# A nanobody against the molybdopterin synthase sulfur carrier subunit

A phenylalanine projects from a β-strand in the middle of this site, with a histidine- and glutamate-bearing loop to one side and a pair of prolines leading into the C-terminal tail. It belongs to the target, the molybdopterin synthase sulfur carrier subunit from Chloroflexota.

Target sequence: MNLTVKLFATLKDKAQANQLVLELEQQLPTVQDLLSQIVVQNPSLASSMKSILVAVNHEFAFSEQILGPNDDIAIFPPVSGG

Starting nanobody: ELQLVESGGGLVQAGGSLTVSCAASGFTFSSHIMGWSRQAPGKERELVAGISVRGGTLYADTVKGRFTISRDNAKNTLYLQMNSLKPEDTAMYYCARYNLDADDSDDAAYWGQGTQVTVSG

A model of the two together, with the target as the first chain:
């Protein structure tokens, strides 16, 4: 399944991208599966994954939540600076 | 003219309760994820609580069961009810608006100026 993830704040700088396109092998991938694949594809984000929030369709997502190919997925630091 | 104005902070004894509020203007409050963060002296700012557009909530482990985030979309106001307060909860408390629709935003969050909560033991 191909998923597009929007990146915000320092995550954009660490990934050198404003979004990631990820291919997950699972037929019913979870948020946990997504976060694991992000680190595999972008090792520079590994330290950030412990302190990020995940929003799916403008709602907070939980690790077991199943993702669909049309989900609006964002990851962001909870205290990114303004 | 986006503004977040926190209020309701003060001095409270350990074990006590306090509610802080955040008045929001300059954006469509009901369509944004909102949150509270705090910063204690000499520490990094940390997330306290978040509330989504449809009212889903999350909490930092250090406040779970003691703090309740809520929103009143008719009044454009965010609340944090703090119970069973501890000296470790002493911090400046900041209201946040998250904008996850922006295509190229460098910041997901916009913060107010904060309200001080001081818990004495």
């Amino acid at each position: 399944m191909n998923l597009t993830v929007k990146l915000f704040a320092t995550l954009k700088d660490k990934a050198q991208a404003n979004q990631l396109v990820l291919e997950l092998e699972q037929q019913l991938p979870t948020v946990q599966d997504l976060l694991s694949q992000i680190v595999v594809q972008n090792p520079s984000l590994a330290s950030s994954m412990k302190s990020i929030l995940v929003a799916v369709n403008h709602e907070f997502a939980f690790s077991e939540q199943i993702l669909g190919p049309n989900d609006d997925i964002a990851i962001f630091p909870p205290v990114s600076g303004g | 003219e986006l503004q977040l104005v926190e209020s309701g902070g003060g001095l409270v004894q350990a074990g006590g309760s306090l509610t802080v509020s955040c008045a929001a203007s300059g954006f469509t409050f009901s369509s944004h994820i909102m949150g509270w963060s705090r910063q204690a002296p000499g520490k990094e700012r940390e997330l306290v609580a978040g509330i989504s557009v449809r009212g889903g909530t999350l909490y930092a482990d250090t406040v779970k069961g003691r703090f309740t985030i809520s929103r009143d979309n008719a009044k454009n106001t965010l609340y944090l009810q703090m119970n069973s307060l501890k000296p470790e909860d002493t911090a400046m408390y900041y209201c946040a608006r998250y904008n996850l629709d922006a295509d190229d935003s460098d910041d997901a969050a916009y913060w107010g100026q904060g309200t001080q909560v001081t818990v004495s033991g």

Every structure and every change in binding described here came from a computed prediction, and none was measured. Residues are numbered sequentially along each chain, not by an antibody scheme.

In the starting model that phenylalanine, Phe76, was covered by Tyr98, Leu100 and Ala108 of the binder's CDR3. CDR1 and CDR2 met the target's His58, Glu59 and Phe60, while framework residues lay against its Leu53, Pro78 and Val79. Each mutant was made from the working design, meaning the best design up to that point.

## 1. R54Y

R54Y, in CDR2, was predicted to weaken binding. The binder's Arg54 had formed a salt bridge with the target's Glu59. Tyrosine kept the packing and the backbone hydrogen bond to that glutamate but could not pair with its charge, which probably explains the cost. A hydrogen bond from binder Asp101 to target His58 also disappeared.

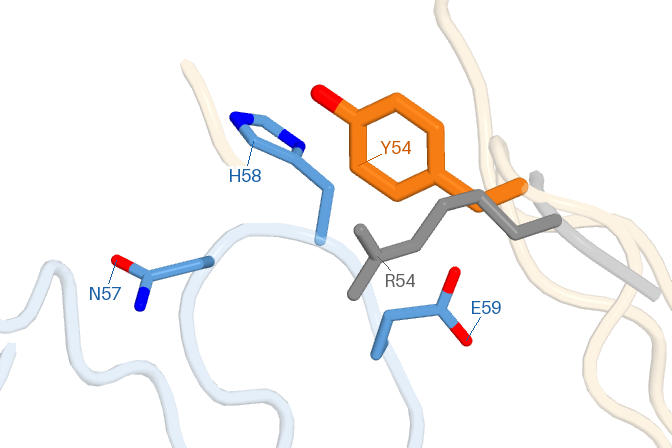
R54Y, with the old side chain in gray, the new one in orange, and target residues Asn57, His58 and Glu59 in blue. Dashes in these pictures mark polar contacts in a single prediction; the text counts only contacts that most of the models share.

## 2. R54G/Y98L

The double mutant R54G/Y98L came out behind in the prediction. It removed both the arginine paired with target Glu59 and the CDR3 tyrosine that rested on target Phe76 and Pro78. The complex could not be modelled reliably, so the new contacts were unknown and the loss could not be assigned to either replacement.

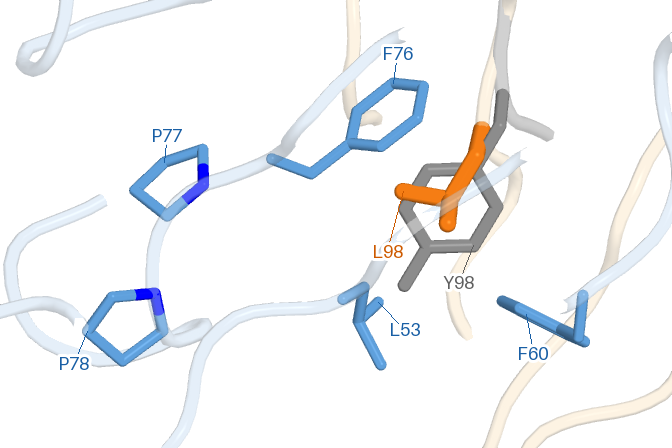
Y98L among the target's Phe60, Phe76, Pro77 and Pro78.

## 3. S52N

S52N was predicted to impair binding severely. The binder's Ser52, in CDR2, had sat against target Glu59 and Phe60 and hydrogen-bonded to the glutamate. With asparagine there was no trustworthy arrangement of the two proteins to inspect, but a plausible reading is that the larger side chain had no room so close to the loop.

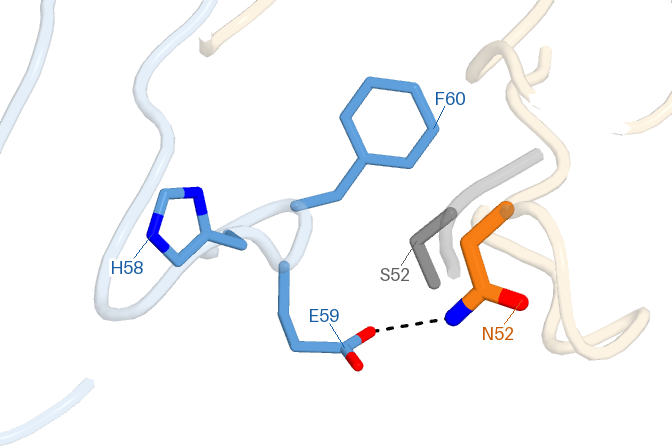
S52N beside the target's His58, Glu59 and Phe60.

## 4. V53H

One position along, V53H fell far behind in the prediction. The binder's Val53 had only grazed target His58 and Glu59, and the mutant gave no dependable model, so the contacts do not explain a loss this large. An imidazole ring may be awkward to accommodate at this point in CDR2.

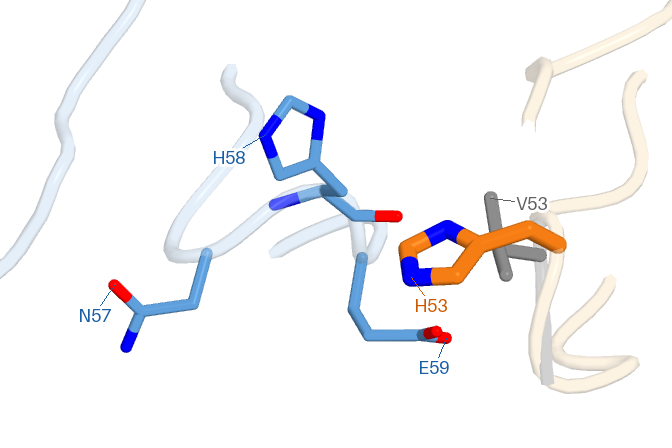
V53H laid onto the earlier design's pose, near target Asn57, His58 and Glu59.

## 5. S52G

S52G was predicted to strengthen binding and became the working design. Glycine gave up the serine's hydrogen bond to target Glu59 and made little contact itself, but its neighbours gained. The backbone of binder Val53 now hydrogen-bonded to target Glu59 and to the backbone of target His58, and binder Arg54 bonded to the backbone of target Asn57.

Removing the side chain apparently let CDR2 settle more closely against the loop. That seems to have outweighed losses in CDR3, where Tyr98 stopped packing against target Pro78 and Asp104 lost its backbone hydrogen bond to target Lys12.

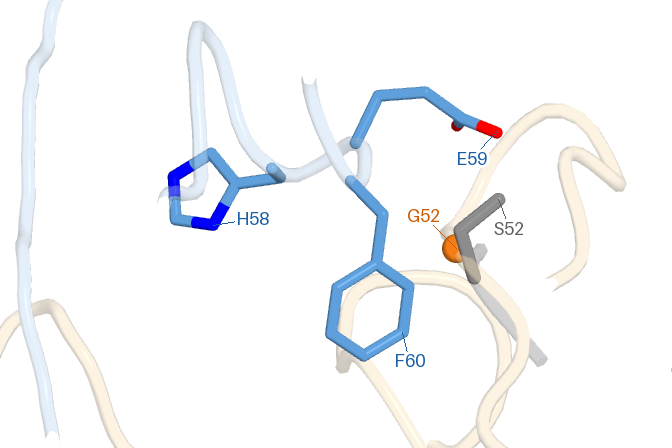
S52G with His58, Glu59 and Phe60 of the target.

## 6. Y98W

Y98W left predicted binding about the same, and the tyrosine stayed. Tryptophan still lay against target Phe76 but lacked the tyrosine's hydrogen bond to the backbone of target Pro78, and binder Asp107 lost its packing with target Gly81. This suggests that a large aromatic ring can serve here even without the hydrogen bond.

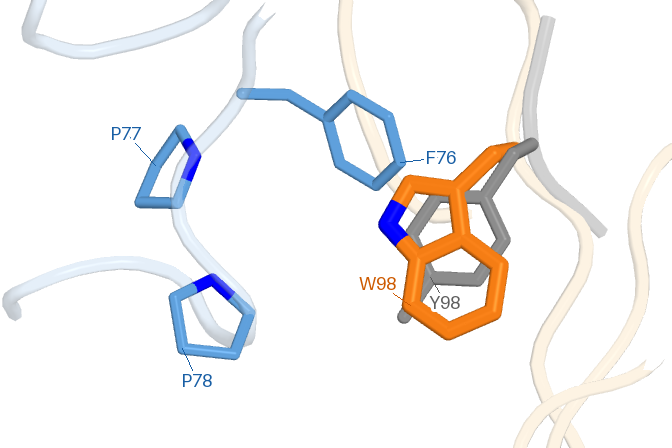
Y98W next to the target's Phe76, Pro77 and Pro78.

## 7. V53A

V53A came out level in the prediction and was not kept. Alanine preserved the packing against target His58 and the hydrogen bonds to His58 and Glu59. Those bonds came from the binder's main chain, which is presumably why the valine's methyl groups were dispensable.

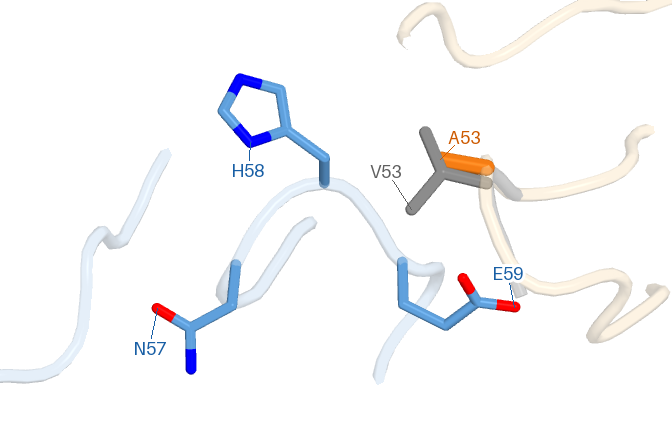
V53A alongside target residues Asn57, His58 and Glu59.

## 8. S105D

The CDR3 replacement S105D made no appreciable difference to predicted binding. The binder's Ser105 had made a backbone hydrogen bond to Lys12, on a target helix. An aspartate might have paired with that lysine, but it only brushed it, and the packing of binder Asp107 against target Gly81 was lost. Serine was retained.

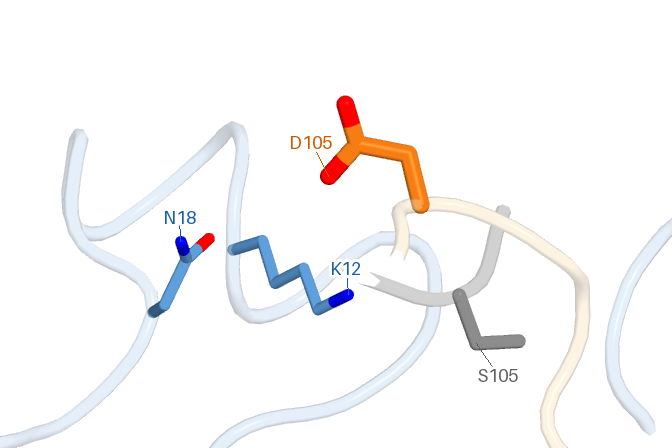
S105D near the target's Lys12 and Asn18.

## 9. Y98L/L100V

Together, Y98L/L100V were predicted to weaken binding. The binder's Leu98 still touched target Phe76 but could not hydrogen-bond to the Pro78 backbone. Its Val100 kept the backbone bond to target Lys6 and the contact with Phe76, yet no longer reached Phe8 or Ala74 as leucine had.

Along the target's tail, Pro78, Val79 and Gly81 lost their packing with binder Leu47, Arg45 and Asp107, respectively. The smaller side chains probably covered this hydrophobic face less well, though this mutant alone could not separate their effects.

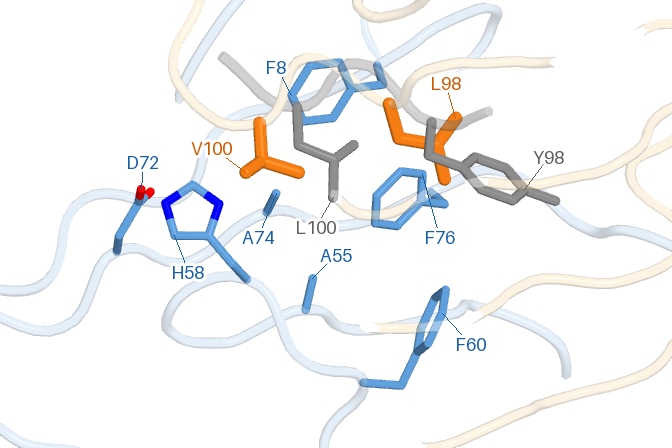
Y98L/L100V with target residues including Phe8, Phe60, Ala74 and Phe76.

## 10. G50D

Predicted binding was sharply impaired by G50D. The binder's Gly50, at the start of CDR2, had made only glancing contact with target Phe60, and the mutant could not be placed on the target with any certainty. Most likely a carboxylate was too bulky, and too costly to strip of water, beside that aromatic ring.

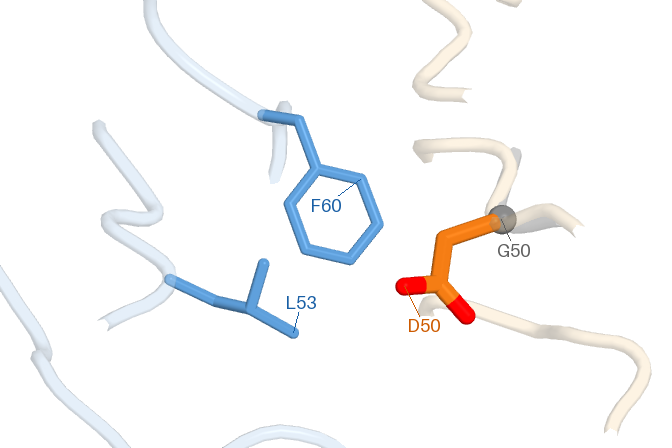
G50D by Leu53 and Phe60 of the target.

## 11. S105E

S105E was predicted neither to strengthen nor to weaken binding, and it was set aside. The backbone hydrogen bond to target Lys12 was lost, and the glutamate found no consistent partner. Neither acid had formed a salt bridge from this position, which appeared to contribute little to the interface.

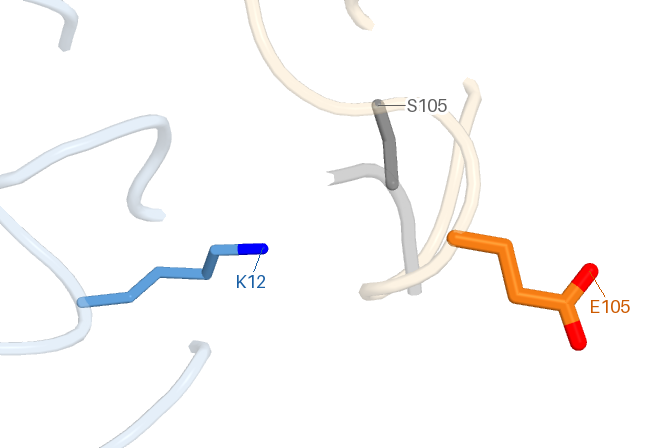
S105E and the target's Lys12.

## 12. V53H/D107L

V53H/D107L came out behind the working design in the prediction. The binder's His53 kept the packing with target His58 and the backbone bond to Glu59, but its main-chain pairing with His58 was gone, as was the bond from binder Arg54 to the backbone of target Asn57. In CDR3, Asp107 had packed against target Gly81 and hydrogen-bonded to its backbone, whereas leucine merely skimmed Gly82.

Either replacement could have contributed. The earlier result with V53H alone casts suspicion on the histidine, although that mutant still carried Ser52.

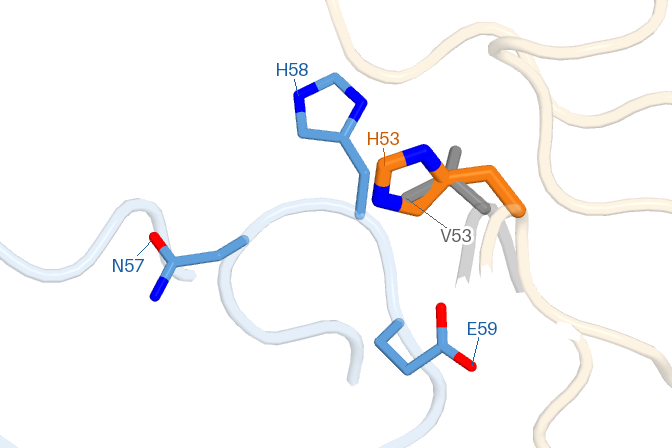
V53H beside Asn57, His58 and Glu59 of the target.

## 13. I51V

With I51V, predicted binding was essentially unchanged, so isoleucine remained. Both side chains at this CDR2 position made only marginal contact with target Phe60. Farther away, binder Ala102 gained packing against target Lys6 and binder Asp107 lost it against Gly81, with no evident net effect.

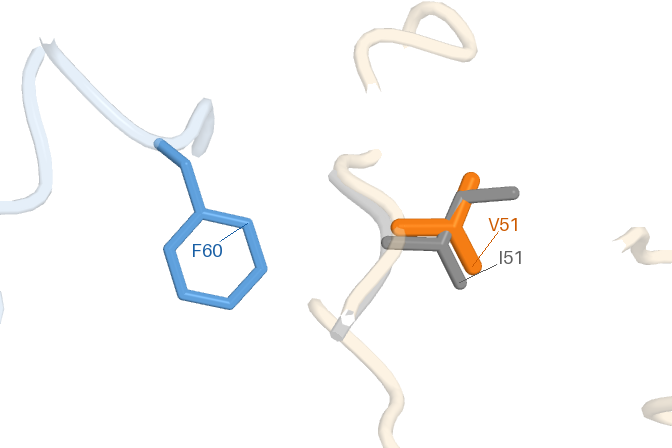
I51V shown with the target's Phe60.

## 14. Y98L

On its own, Y98L was predicted to impair binding. Leucine lay against target Phe60 and Phe76 but made no hydrogen bond to the Pro78 backbone, and binder Arg45, Leu47 and Asp107 lost the same tail contacts as in mutant 9. Those losses therefore did not require L100V. Since tryptophan had given up the same hydrogen bond without penalty, the missing aromatic ring is the likelier cause.

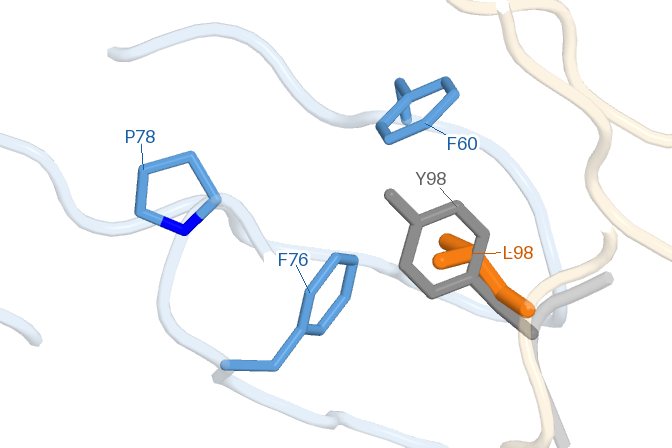
Y98L with target Phe60, Phe76 and Pro78.

## 15. A108L

A108L came out ahead in the prediction and joined S52G in the working design. The binder's Ala108 had rested on target Phe8, whereas the longer leucine reached across Phe76, Pro77, Val79 and Ser80. Some packing was lost elsewhere: binder Arg45 with target Val79, binder Leu47 with target Leu53, and binder Leu100 with target Ala74. Covering the largely nonpolar stretch where the strand runs into the tail seems to have been worth more.

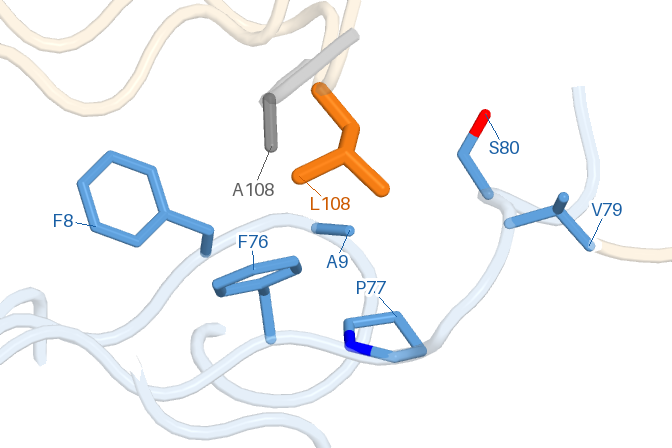
A108L among the target's Phe8, Phe76, Pro77, Val79 and Ser80.

## 16. A102Q/A109L

A102Q/A109L was predicted to improve binding greatly, and both replacements were carried forward. Neither of these CDR3 alanines had made a lasting contact with the target. The binder's Gln102 now lay along target Lys6 and Phe8 and hydrogen-bonded to Gln19 and to the backbones of Leu7 and Asn18, a role suited to an amide that can both donate and accept. Its Leu109 covered target Val79 and Ser80.

Nearby, binder Tyr98 regained packing with target Pro78 and binder Leu100 with target Ala74, while binder Leu108 exchanged target Val79 for Phe8. CDR3 thus extended its hold on both sides of the aromatic patch, but how the gain was divided between the replacements is unknown.

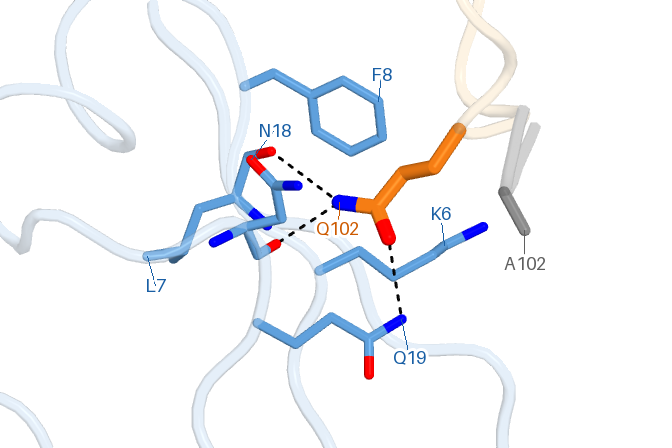
A102Q with the target's Lys6, Leu7, Phe8, Asn18 and Gln19.

## 17. Y98L

Made in the new working design, Y98L was predicted to weaken binding substantially. Leucine kept contact with target Phe76 but lost both the packing and the hydrogen bond at Pro78. Salt bridges from binder Arg54 to target Glu59 and from binder Asp106 to target Lys12 also disappeared, along with the contact between binder Leu108 and target Ala9. The larger interface had not made the tyrosine redundant, perhaps because its ring helps to seat the surrounding loops.

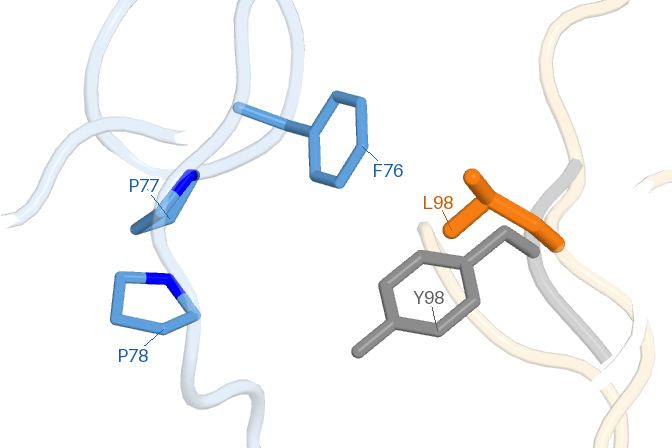
Y98L beside Phe76, Pro77 and Pro78 of the target.

## 18. D101S

D101S finished about even with the working design in the prediction and was not adopted. The binder's Asp101, in CDR3, had lightly touched target Phe8 and His58, and serine grazed only Phe8. Binder Asp106 lost its salt bridge to target Lys12 and binder Leu108 its contact with target Ala9, so those same losses probably did not account for the large drop in mutant 17.

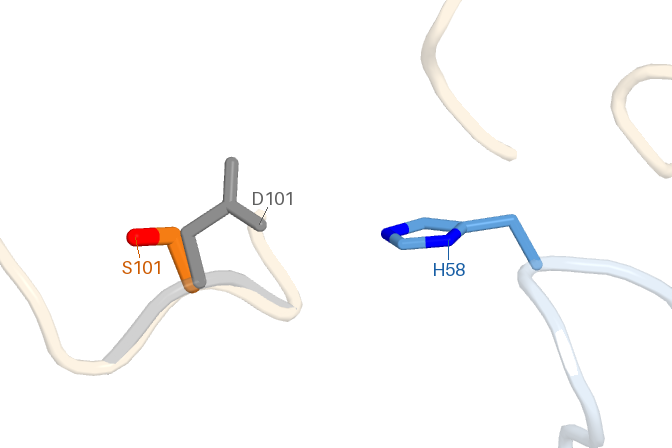
D101S near the target's His58.

## 19. G55K/Y98I

G55K/Y98I was predicted to impair binding. In CDR2, Lys55 scarcely engaged target Glu59, like the glycine before it, despite the complementary charge. The binder's Ile98 packed against target Phe76 and Val79 but lost the tyrosine's hold on Pro78. Binder Leu108 also came away from target Ala9 and Pro77, and binder Asp106 from target Lys12. Loss of the aromatic ring would fit the leucine results, though neither replacement was tested alone.

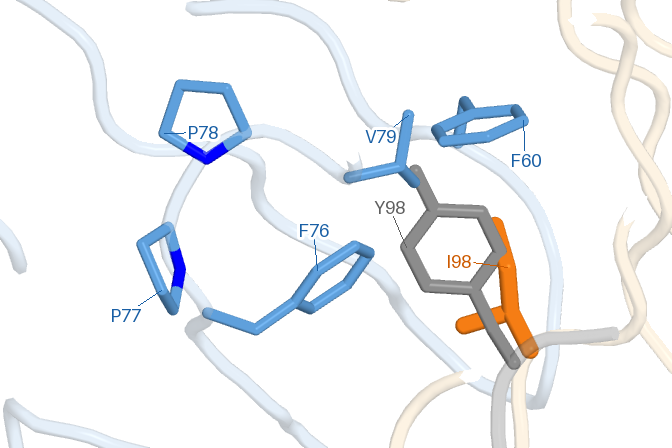
Y98I with target residues Phe60, Phe76, Pro78 and Val79.

## The final design

The best design was mutant 16, which differed from the start by S52G/A102Q/A108L/A109L. It came out far ahead of the starting nanobody in the prediction, and its interface was modelled with confidence.

Final sequence: ELQLVESGGGLVQAGGSLTVSCAASGFTFSSHIMGWSRQAPGKERELVAGIGVRGGTLYADTVKGRFTISRDNAKNTLYLQMNSLKPEDTAMYYCARYNLDQDDSDDLLYWGQGTQVTVSG

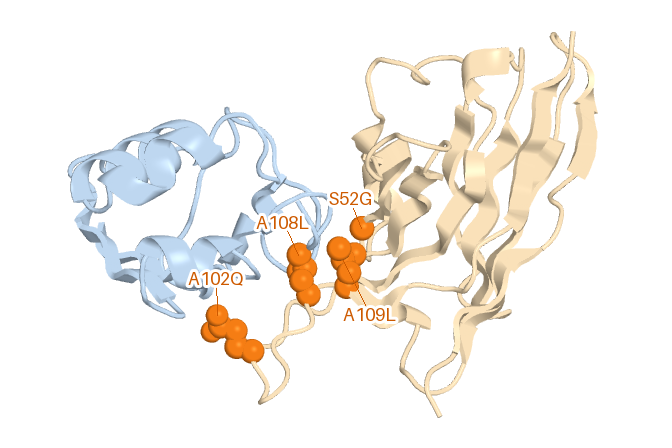
The whole final complex, with the target in pale blue, the binder in pale orange and the side chains that differ from the start as orange spheres.

## What this target wants from a binder

The predictions favor broad hydrophobic cover over the target's Phe8, Phe76 and the tail from Pro77 to Ser80. On the binder, that means a large aromatic residue at 98, with tyrosine and tryptophan about equal where compared, and leucine at 108. The best design also used Leu100 over the strands, Leu109 on the tail and Gln102 to hydrogen-bond at the polar edge, although the last two were only tested together. Its framework Leu47 and Trp111 added to the cover of the tail.

At the target loop from Asn57 to Phe60, the predictions favor a close approach by the CDR2 main chain. Glycine suits binder position 52, a compact valine or alanine suits 53, and arginine at 54 pairs with target Glu59, while the binder's Ile33 and Leu58 lie against target Phe60.

They argue against aspartate at binder position 50, asparagine at 52, histidine at 53, loss of the arginine at 54 and an aliphatic side chain at 98. They offer no reward for an acid at 105, where merely lying near a target lysine was not enough to make a salt bridge.